# Side-chain swaps in a nanobody against a spruce dirigent protein

An aspartate sits in a surface loop of the dirigent protein from Picea sitchensis, with a phenylalanine on one side and a glutamine and a proline on the other. It puts a negative charge beside an oily ring, in a site made of several loops and adjoining strands. A nanobody (VHH) was varied against this target, with each mutant built on the best design so far and compared with it. All structures and changes in binding described here were predicted, and none was measured.

Target sequence: MASSLLFPTLAMGMATLVMAAAGEGEMNMVFYMHDNLIRNNDETAFPVAGMNGSSSDPGKFGTLVVFSDVINERPQMNESNSHNIVGLAKGMYVNTNPVTGLHFLMVFTVVFQSKEYNGSSLEMQGTARFDQPTSEYAVVGGTGKFRFARGYALSTTESIYRGNAVMKLNTTFRTT

Starting nanobody: EVQLVESGGGLVQAGGSLRLSCVASGIDIRDDILAWYRQPPGNERDWVATIGKYGSSYADSVKGRFTVSRDNAKNTLYLQMNSLEPEDTATYYCWDRYPNIWGQGTLVTVSS

Backbone model:
Amino acid sequence: MASSLLFPTLAMGMATLVMAAAGEGEMNMVFYMHDNLIRNNDETAFPVAGMNGSSSDPGKFGTLVVFSDVINERPQMNESNSHNIVGLAKGMYVNTNPVTGLHFLMVFTVVFQSKEYNGSSLEMQGTARFDQPTSEYAVVGGTGKFRFARGYALSTTESIYRGNAVMKLNTTFRTT
Amino acid sequence: EVQLVESGGGLVQAGGSLRLSCVASGIDIRDDILAWYRQPPGNERDWVATIGKYGSSYADSVKGRFTVSRDNAKNTLYLQMNSLEPEDTATYYCWDRYPNIWGQGTLVTVSS
Repeated sequence: MASSLLFPTLAMGMATLVMAAAGEGEMNMVFYMHDNLIRNNDETAFPVAGMNGSSSDPGKFGTLVVFSDVINERPQMNESNSHNIVGLAKGMYVNTNPVTGLHFLMVFTVVFQSKEYNGSSLEMQGTARFDQPTSEYAVVGGTGKFRFARGYALSTTESIYRGNAVMKLNTTFRTT
Repeated sequence: EVQLVESGGGLVQAGGSLRLSCVASGIDIRDDILAWYRQPPGNERDWVATIGKYGSSYADSVKGRFTVSRDNAKNTLYLQMNSLEPEDTATYYCWDRYPNIWGQGTLVTVSS
């Protein structure tokens, strides 16, 4: 009975998780990706390779970071995120700007853990551009309920603190 | 409470120079990602230059003529504009990526 709508009881009223947008078969989802490089053993992102074997600073050209970030409906950076998990963003980013260190190739899967979409995924790829207010990623595919997904996600930074960030993903896609 | 305030705009002859300042208050800009944008009359806002922790980058139209810098002691971002052209006429805005705030802008007019 209430089980099918575990996203707030007003599922259609939750702007963050809407199955259909206005228009022809478009879906829109807004969620928040919590990327924690430094958080007292709660890290979700780890630099694993870099220039000359040095991997400590994601801001340096060539640093590769692997991550498994919490995806939820909360923009706030804090400890209460564990109760509102929509899924996980799993993948990697690599610093691709040798001059400023402000561009990152993002390649990742959003794996849903909600009751409605459990185990389905969206596949995303694009450049995070920290010298611009907004970045755009392509939705290059999906699995499960999102098979054939194509679309885009607009990413903006909600907060940054000591290497930890919350990124808003406003995702629009079709599954045809 | 957090503010960015630009200054240093004005009327200048082609070939001249100006230095824009953006003073931050309510935040410390050390190592922030900071940028200058400009909006020509009747046009969209265009990226000009960005300064980060490790370096700076410039739009092709301003490379070699403009220099972005910061003075952490004065909590101020600068844009040195040399060899100005009439096409550089615009309102210039500073931007701090986090907390994603904009200044009010300063007008630069370059006459032929």

Numbering runs sequentially along each chain and follows no antibody scheme. The aspartate is the target's D131. The starting nanobody had no reliably placed pose.

## CDR2 and CDR3

The first mutant combined S57D in the binder's CDR2 with W95K in CDR3, and it was disfavored by the calculation. It added an acid to one loop and traded a broad aromatic ring for a flexible cation in the other. Neither it nor the start docked convincingly, so contacts could not explain the loss.

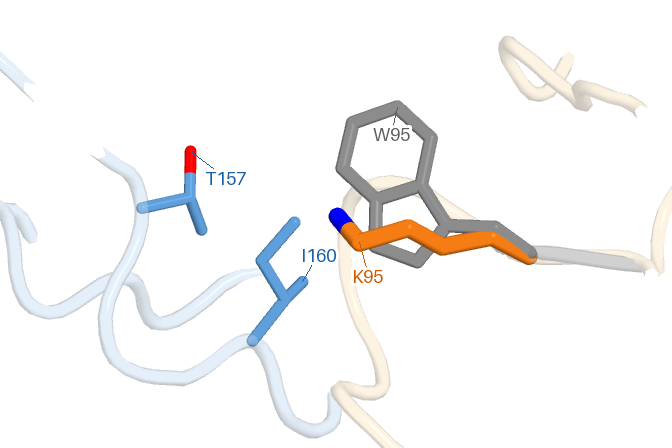
W95K near target T157 and I160, with the old binder laid onto the new pose, the old side chain in gray, the new one in orange and target residues in blue. Throughout, dashed lines are the polar contacts of just the one model drawn; some don't hold up in repeat predictions, and the text doesn't count them.

G55V in CDR2, paired with Y98V in CDR3, also gave a predicted loss. Valine restricts the backbone more than glycine does and offers less surface than tyrosine. With the pose still uncertain, neither effect could be tied to the result.

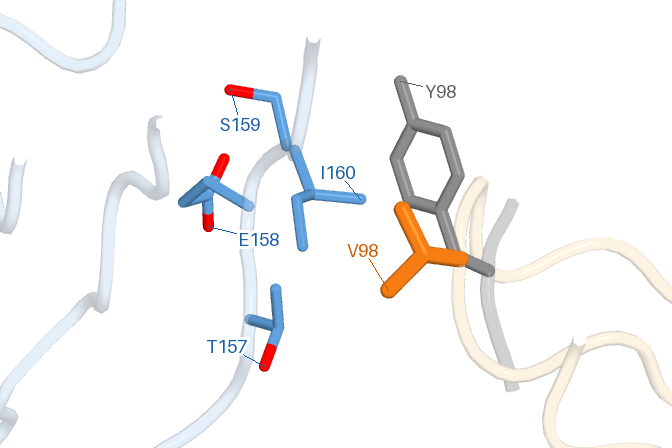
Y98V beside target T157, E158, S159 and I160.

T50S and S57E, both in CDR2, brought a large predicted gain, and this mutant became the best design so far. A credible pose emerged, in which binder S50 lay against target D131 and hydrogen-bonded to it. Binder E57 hydrogen-bonded to target N97, although its charge sat close to the like charge of D131. Serine keeps threonine's hydroxyl without the methyl, which may have eased the approach to the aspartate, while glutamate reaches much farther than serine. The swaps came together, so neither could take the credit alone.

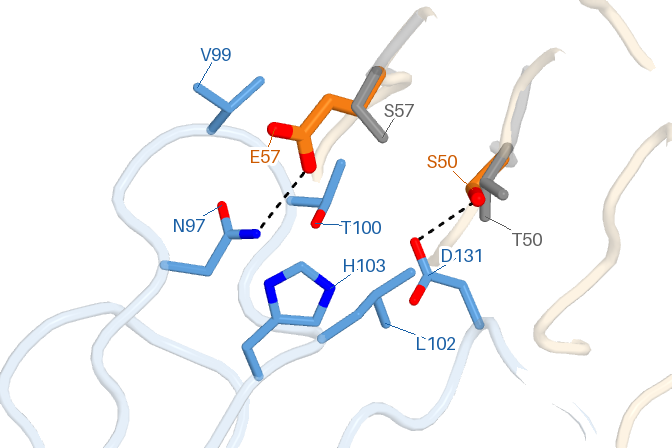
T50S and S57E among target N97, V99, T100, L102, H103 and D131.

## The target loop from D57 to K60

Y54F in CDR2 and Y98F in CDR3 each removed a tyrosine hydroxyl, and the pair was disfavored. Binder Y54 had hydrogen-bonded to target D57 while resting on D57, G59 and K60. Phenylalanine kept that packing but could not make the bond. At binder position 98, either ring lay against target S159 and I160. The missing bond to D57 was the likeliest cause, though the other swap may have contributed.

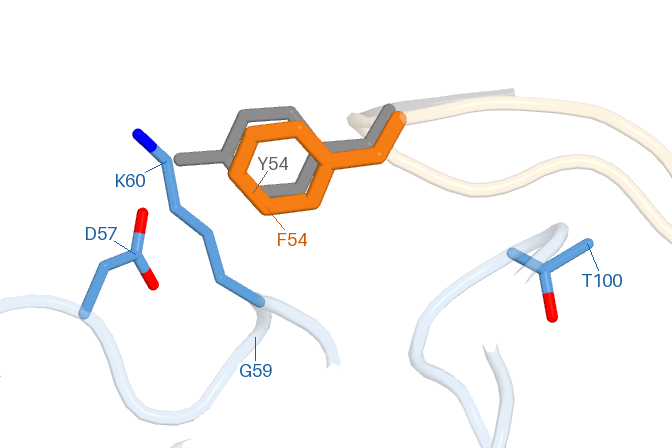
Y54F beside target D57, G59, K60 and T100.

A large predicted loss followed from S50R with Y54M, both in CDR2. The binder no longer settled into a dependable pose. S50 had bonded to target D131 and Y54 to target D57, and both hydroxyls were now gone. Arginine complements an aspartate in charge but may have been too long for a place that serine filled, and methionine has neither a ring nor a hydrogen-bond donor in its side chain.

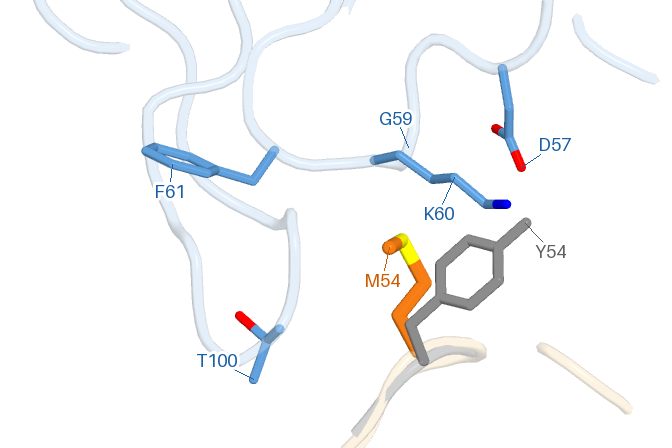
Y54M laid onto the earlier design's pose, near target D57, G59, K60, F61 and T100.

The next mutant carried Y54R with Y98F and was disfavored as well. Binder R54 formed a salt bridge with target D57 and a hydrogen bond to the backbone of G59. It still lay on G59 but gave up tyrosine's packing on D57 and K60. Binder F98 kept target S159 and I160 and also reached E158. A salt bridge may have been a poor exchange for a well-seated ring, although Y98F was never tested separately.

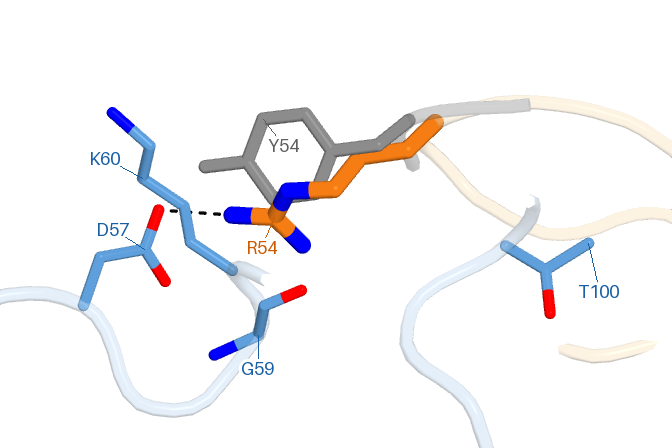
Y54R beside target D57, G59, K60 and T100.

## Around the target's T100 and D131

A35V in CDR1 and G52S in CDR2 were favored by the calculation, and both were carried forward. Binder A35 had only grazed target D131, whereas the larger valine packed against it. Binder G52 had just brushed target L102, while serine lay against T100 and L102 and hydrogen-bonded to the T100 backbone. These modest additions plausibly filled spare room, though their shares of the gain could not be separated.

The surrounding contacts shifted too. Binder K53 gained a salt bridge with target D57, Y54 came to rest on target T100, and E57 gained a hydrogen bond to T100. In exchange, binder I33, R97 and Y98 stopped packing on target D131, T157 and S159, respectively.

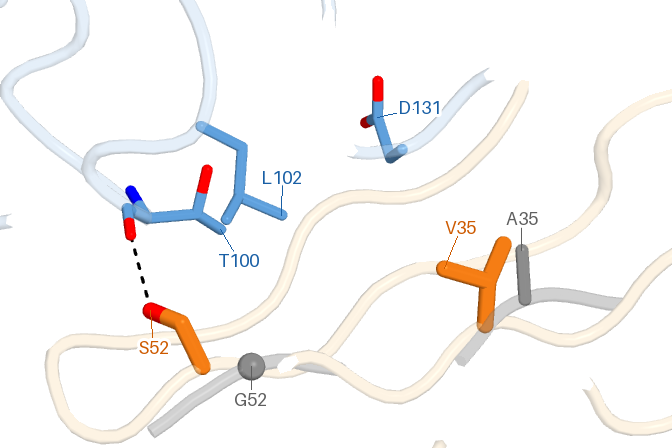
G52S and A35V with target T100, L102 and D131.

G55D, alone in CDR2, was strongly disfavored. The backbone of binder G55 had hydrogen-bonded to the backbone of target V99, and with aspartate there the complex could no longer be placed with confidence. Glycine lets main chains approach closely and can take turn shapes that are costly for other residues. A side chain may have interfered with either property.

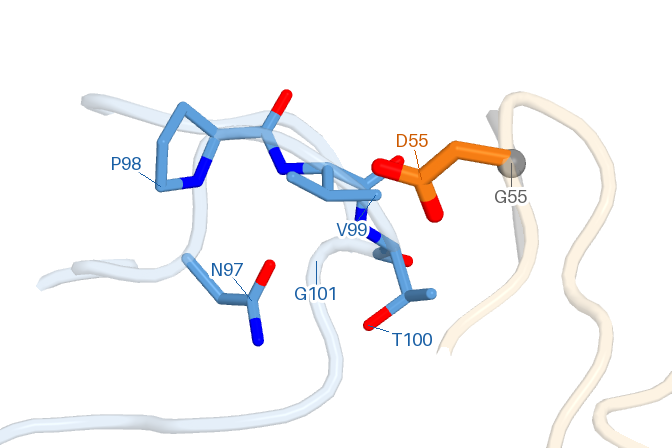
G55D laid onto the earlier design's pose, beside the target loop from N97 to G101.

R30E in CDR1 left predicted binding essentially unchanged and was not kept. Neither the arginine nor the glutamate made a lasting contact with the target, which probably explains why even a charge reversal went unnoticed.

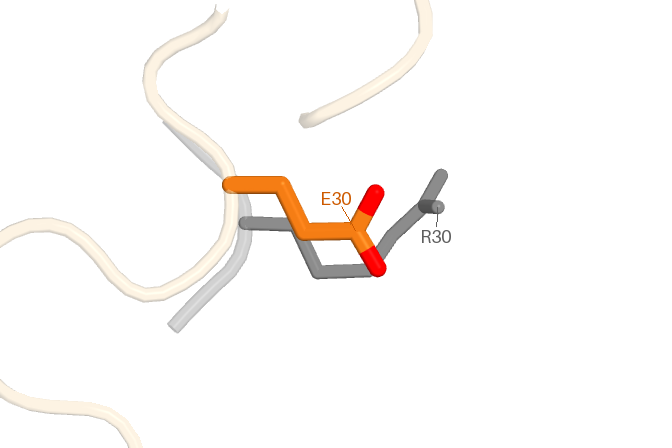
R30E, with no target residue close enough to be drawn.

S50T and K53I, both in CDR2, produced a large predicted loss. No trustworthy pose remained. Isoleucine could not replace the salt bridge from binder K53 to target D57, and threonine restored the starting methyl group where S50 had bonded to target D131. Crowding at position 50 would fit the earlier results, but losing the lysine could also have been responsible.

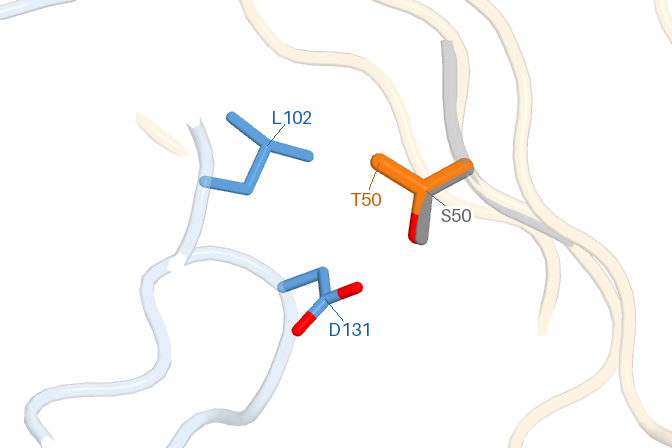
S50T laid onto the earlier design's pose, next to target L102 and D131.

With S56T in CDR2, the calculation showed no clear preference, so the serine stayed. Both residues only skimmed target V99 and T100. Binder S50 lost its packing on target D131 without an evident cost. Position 56 appeared to lie at the rim, with room for an extra methyl but little to gain from it.

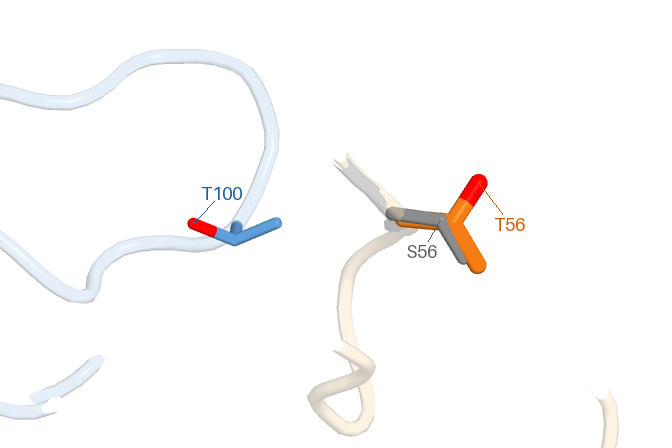
S56T near target T100.

## The CDR2 turn and the CDR3 side of the site

Y54V in CDR2 was heavily disfavored. Binder Y54 had spanned two target loops, hydrogen-bonding to D57 and lying across D57, G59, K60 and T100. Valine retained only the packing on T100, and a new contact between binder Y98 and target F130 did not make up for the rest. This swap isolated position 54. Along with the phenylalanine, methionine and arginine mutants, it suggested that the site suits a long, flat side chain tipped with a hydrogen-bond donor.

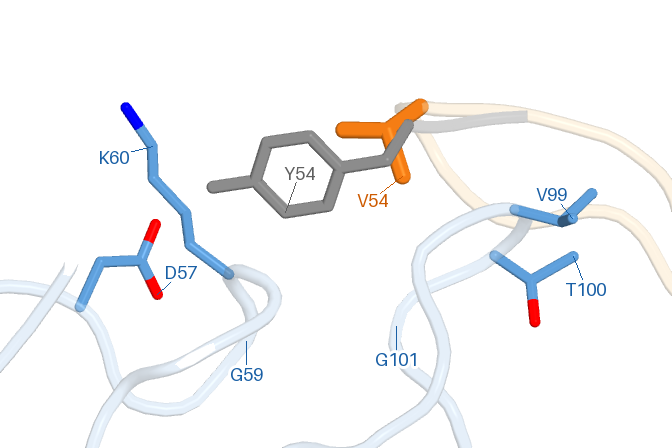
Y54V with target D57, G59, K60, V99, T100 and G101.

Combining S50F in CDR2 with R97H in CDR3 led to a large predicted loss. The pose became unreliable. Binder R97 had lain along target F130 and hydrogen-bonded to its backbone and to T157, a span that the shorter histidine would struggle to cover. Phenylalanine at position 50 removed the hydroxyl that bonded to target D131 and put a bulky, nonpolar ring in its place. Either change might have been enough.

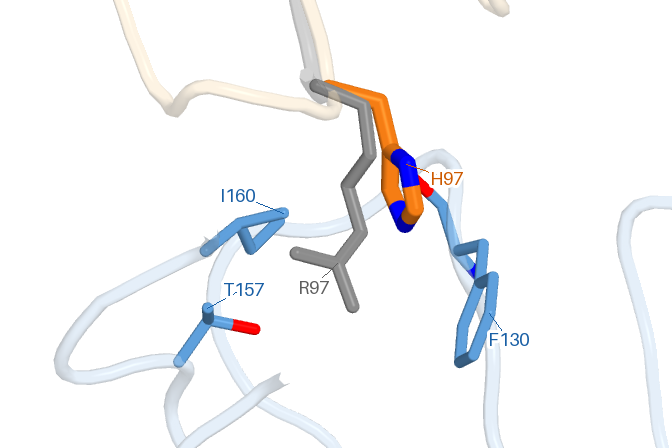
R97H laid onto the earlier design's pose, near target F130, T157 and I160.

G55V, this time on its own, was strongly disfavored by the calculation. As with aspartate, the well-defined pose that had joined the backbones of binder G55 and target V99 disappeared. Since an acidic and a nonpolar residue fared alike, the trouble probably lay in having any side chain here.

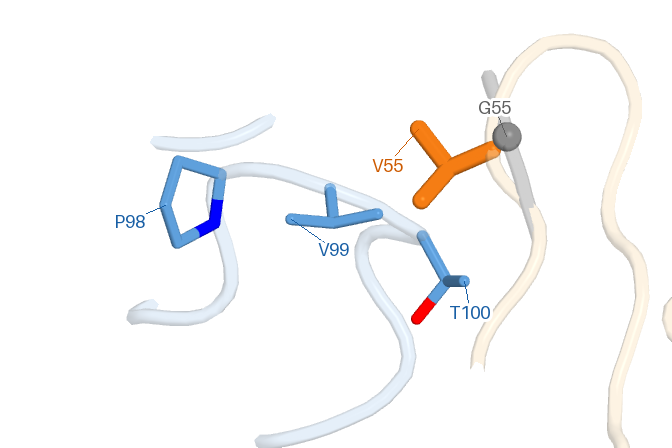
G55V laid onto the earlier design's pose, beside target P98, V99 and T100.

P99T in CDR3 gave a predicted gain and became part of the best design so far. Neither proline nor threonine held a steady contact with the target, so direct contacts did not explain it. Nearby, binder R97 moved its hydrogen bond from the backbone of target F130 to that of Q132. Removing proline's ring may have let CDR3 settle differently.

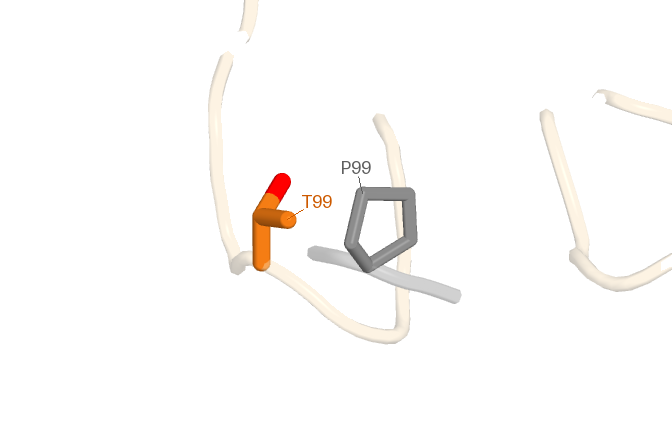
P99T, with no target residue near enough to be shown.

Y98K, one position earlier in CDR3, came out as a predicted loss. Binder Y98 had rested on target I160, which lysine scarcely reached. The backbone bond between binder G55 and target V99 also went, as did the bond from binder R97 to the target's Q132 backbone. An aromatic ring suits an isoleucine surface better than a thin, charged chain does, and it may have helped steady the whole pose.

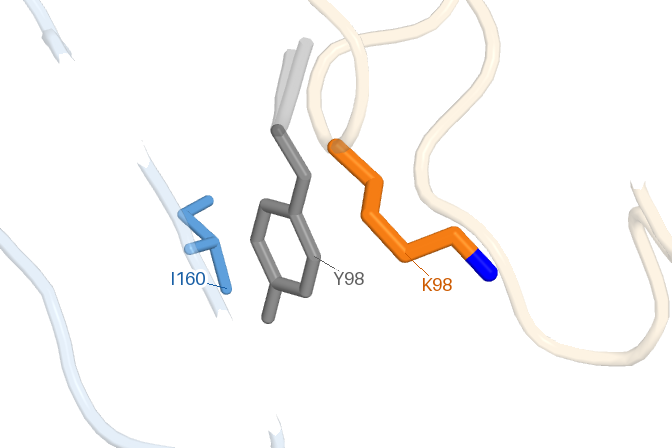
Y98K next to target I160.

E57T in CDR2 was disfavored by a wide margin. Binder E57 had hydrogen-bonded to target N97 and T100 and packed on V99 and T100. Threonine removed the negative charge near target D131, yet no convincing pose survived. Glutamate's reach and hydrogen bonds apparently outweighed any repulsion. The shorter serine and aspartate had likewise lacked a reliable pose, though in the starting background.

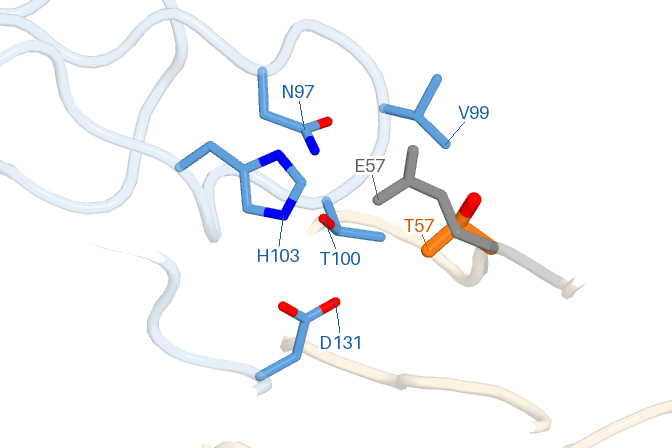
E57T laid onto the earlier design's pose, among target N97, V99, T100, H103 and D131.

## What this target wants from a binder

The best design overall carried A35V, T50S, G52S, S57E and P99T. It showed a large predicted gain over the start, and its modelled interface was moderately confident.

Final nanobody: EVQLVESGGGLVQAGGSLRLSCVASGIDIRDDILVWYRQPPGNERDWVASISKYGSEYADSVKGRFTVSRDNAKNTLYLQMNSLEPEDTATYYCWDRYTNIWGQGTLVTVSS

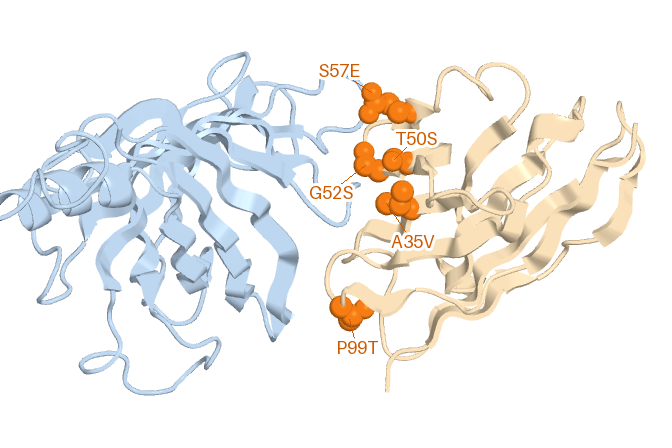
The whole final complex, with the target in pale blue, the binder in pale orange and the side chains that differ from the start as orange spheres.

The predictions favored a CDR2 that fitted closely against the target's D57 and T100 loops. The clearest preferences, each tested by swaps made alone, were binder Y54 for its ring and hydroxyl, G55 for its backbone approach to target V99, and E57 for its reach to target N97 and T100. Binder S52, bonding to the T100 backbone, and K53, pairing with target D57, supported these, though they were only changed alongside other positions.

Around target D131, the favored designs placed small, uncharged side chains: binder S50 to hydrogen-bond and V35 to pack. In CDR3 they kept the long R97 along target F130 and the aromatic Y98 on target I160, with threonine preferred to proline at binder position 99. The final model also had binder I33 on target L102 and F130, Y37 bonded to the D131 backbone, W95 across D131, Q132 and P133, and W102 on P133, although no mutant isolated their contributions.

The calculation argued against a side chain at binder position 55, short branched residues at 54 or 57, and lysine at 98. Every mutant that enlarged S50 also lost heavily, though always with a second swap present. Positions 30 and 56 tolerated the swaps tried. Overall, the predictions favored fit and well-placed hydrogen bonds over simply matching charges to the target's aspartates.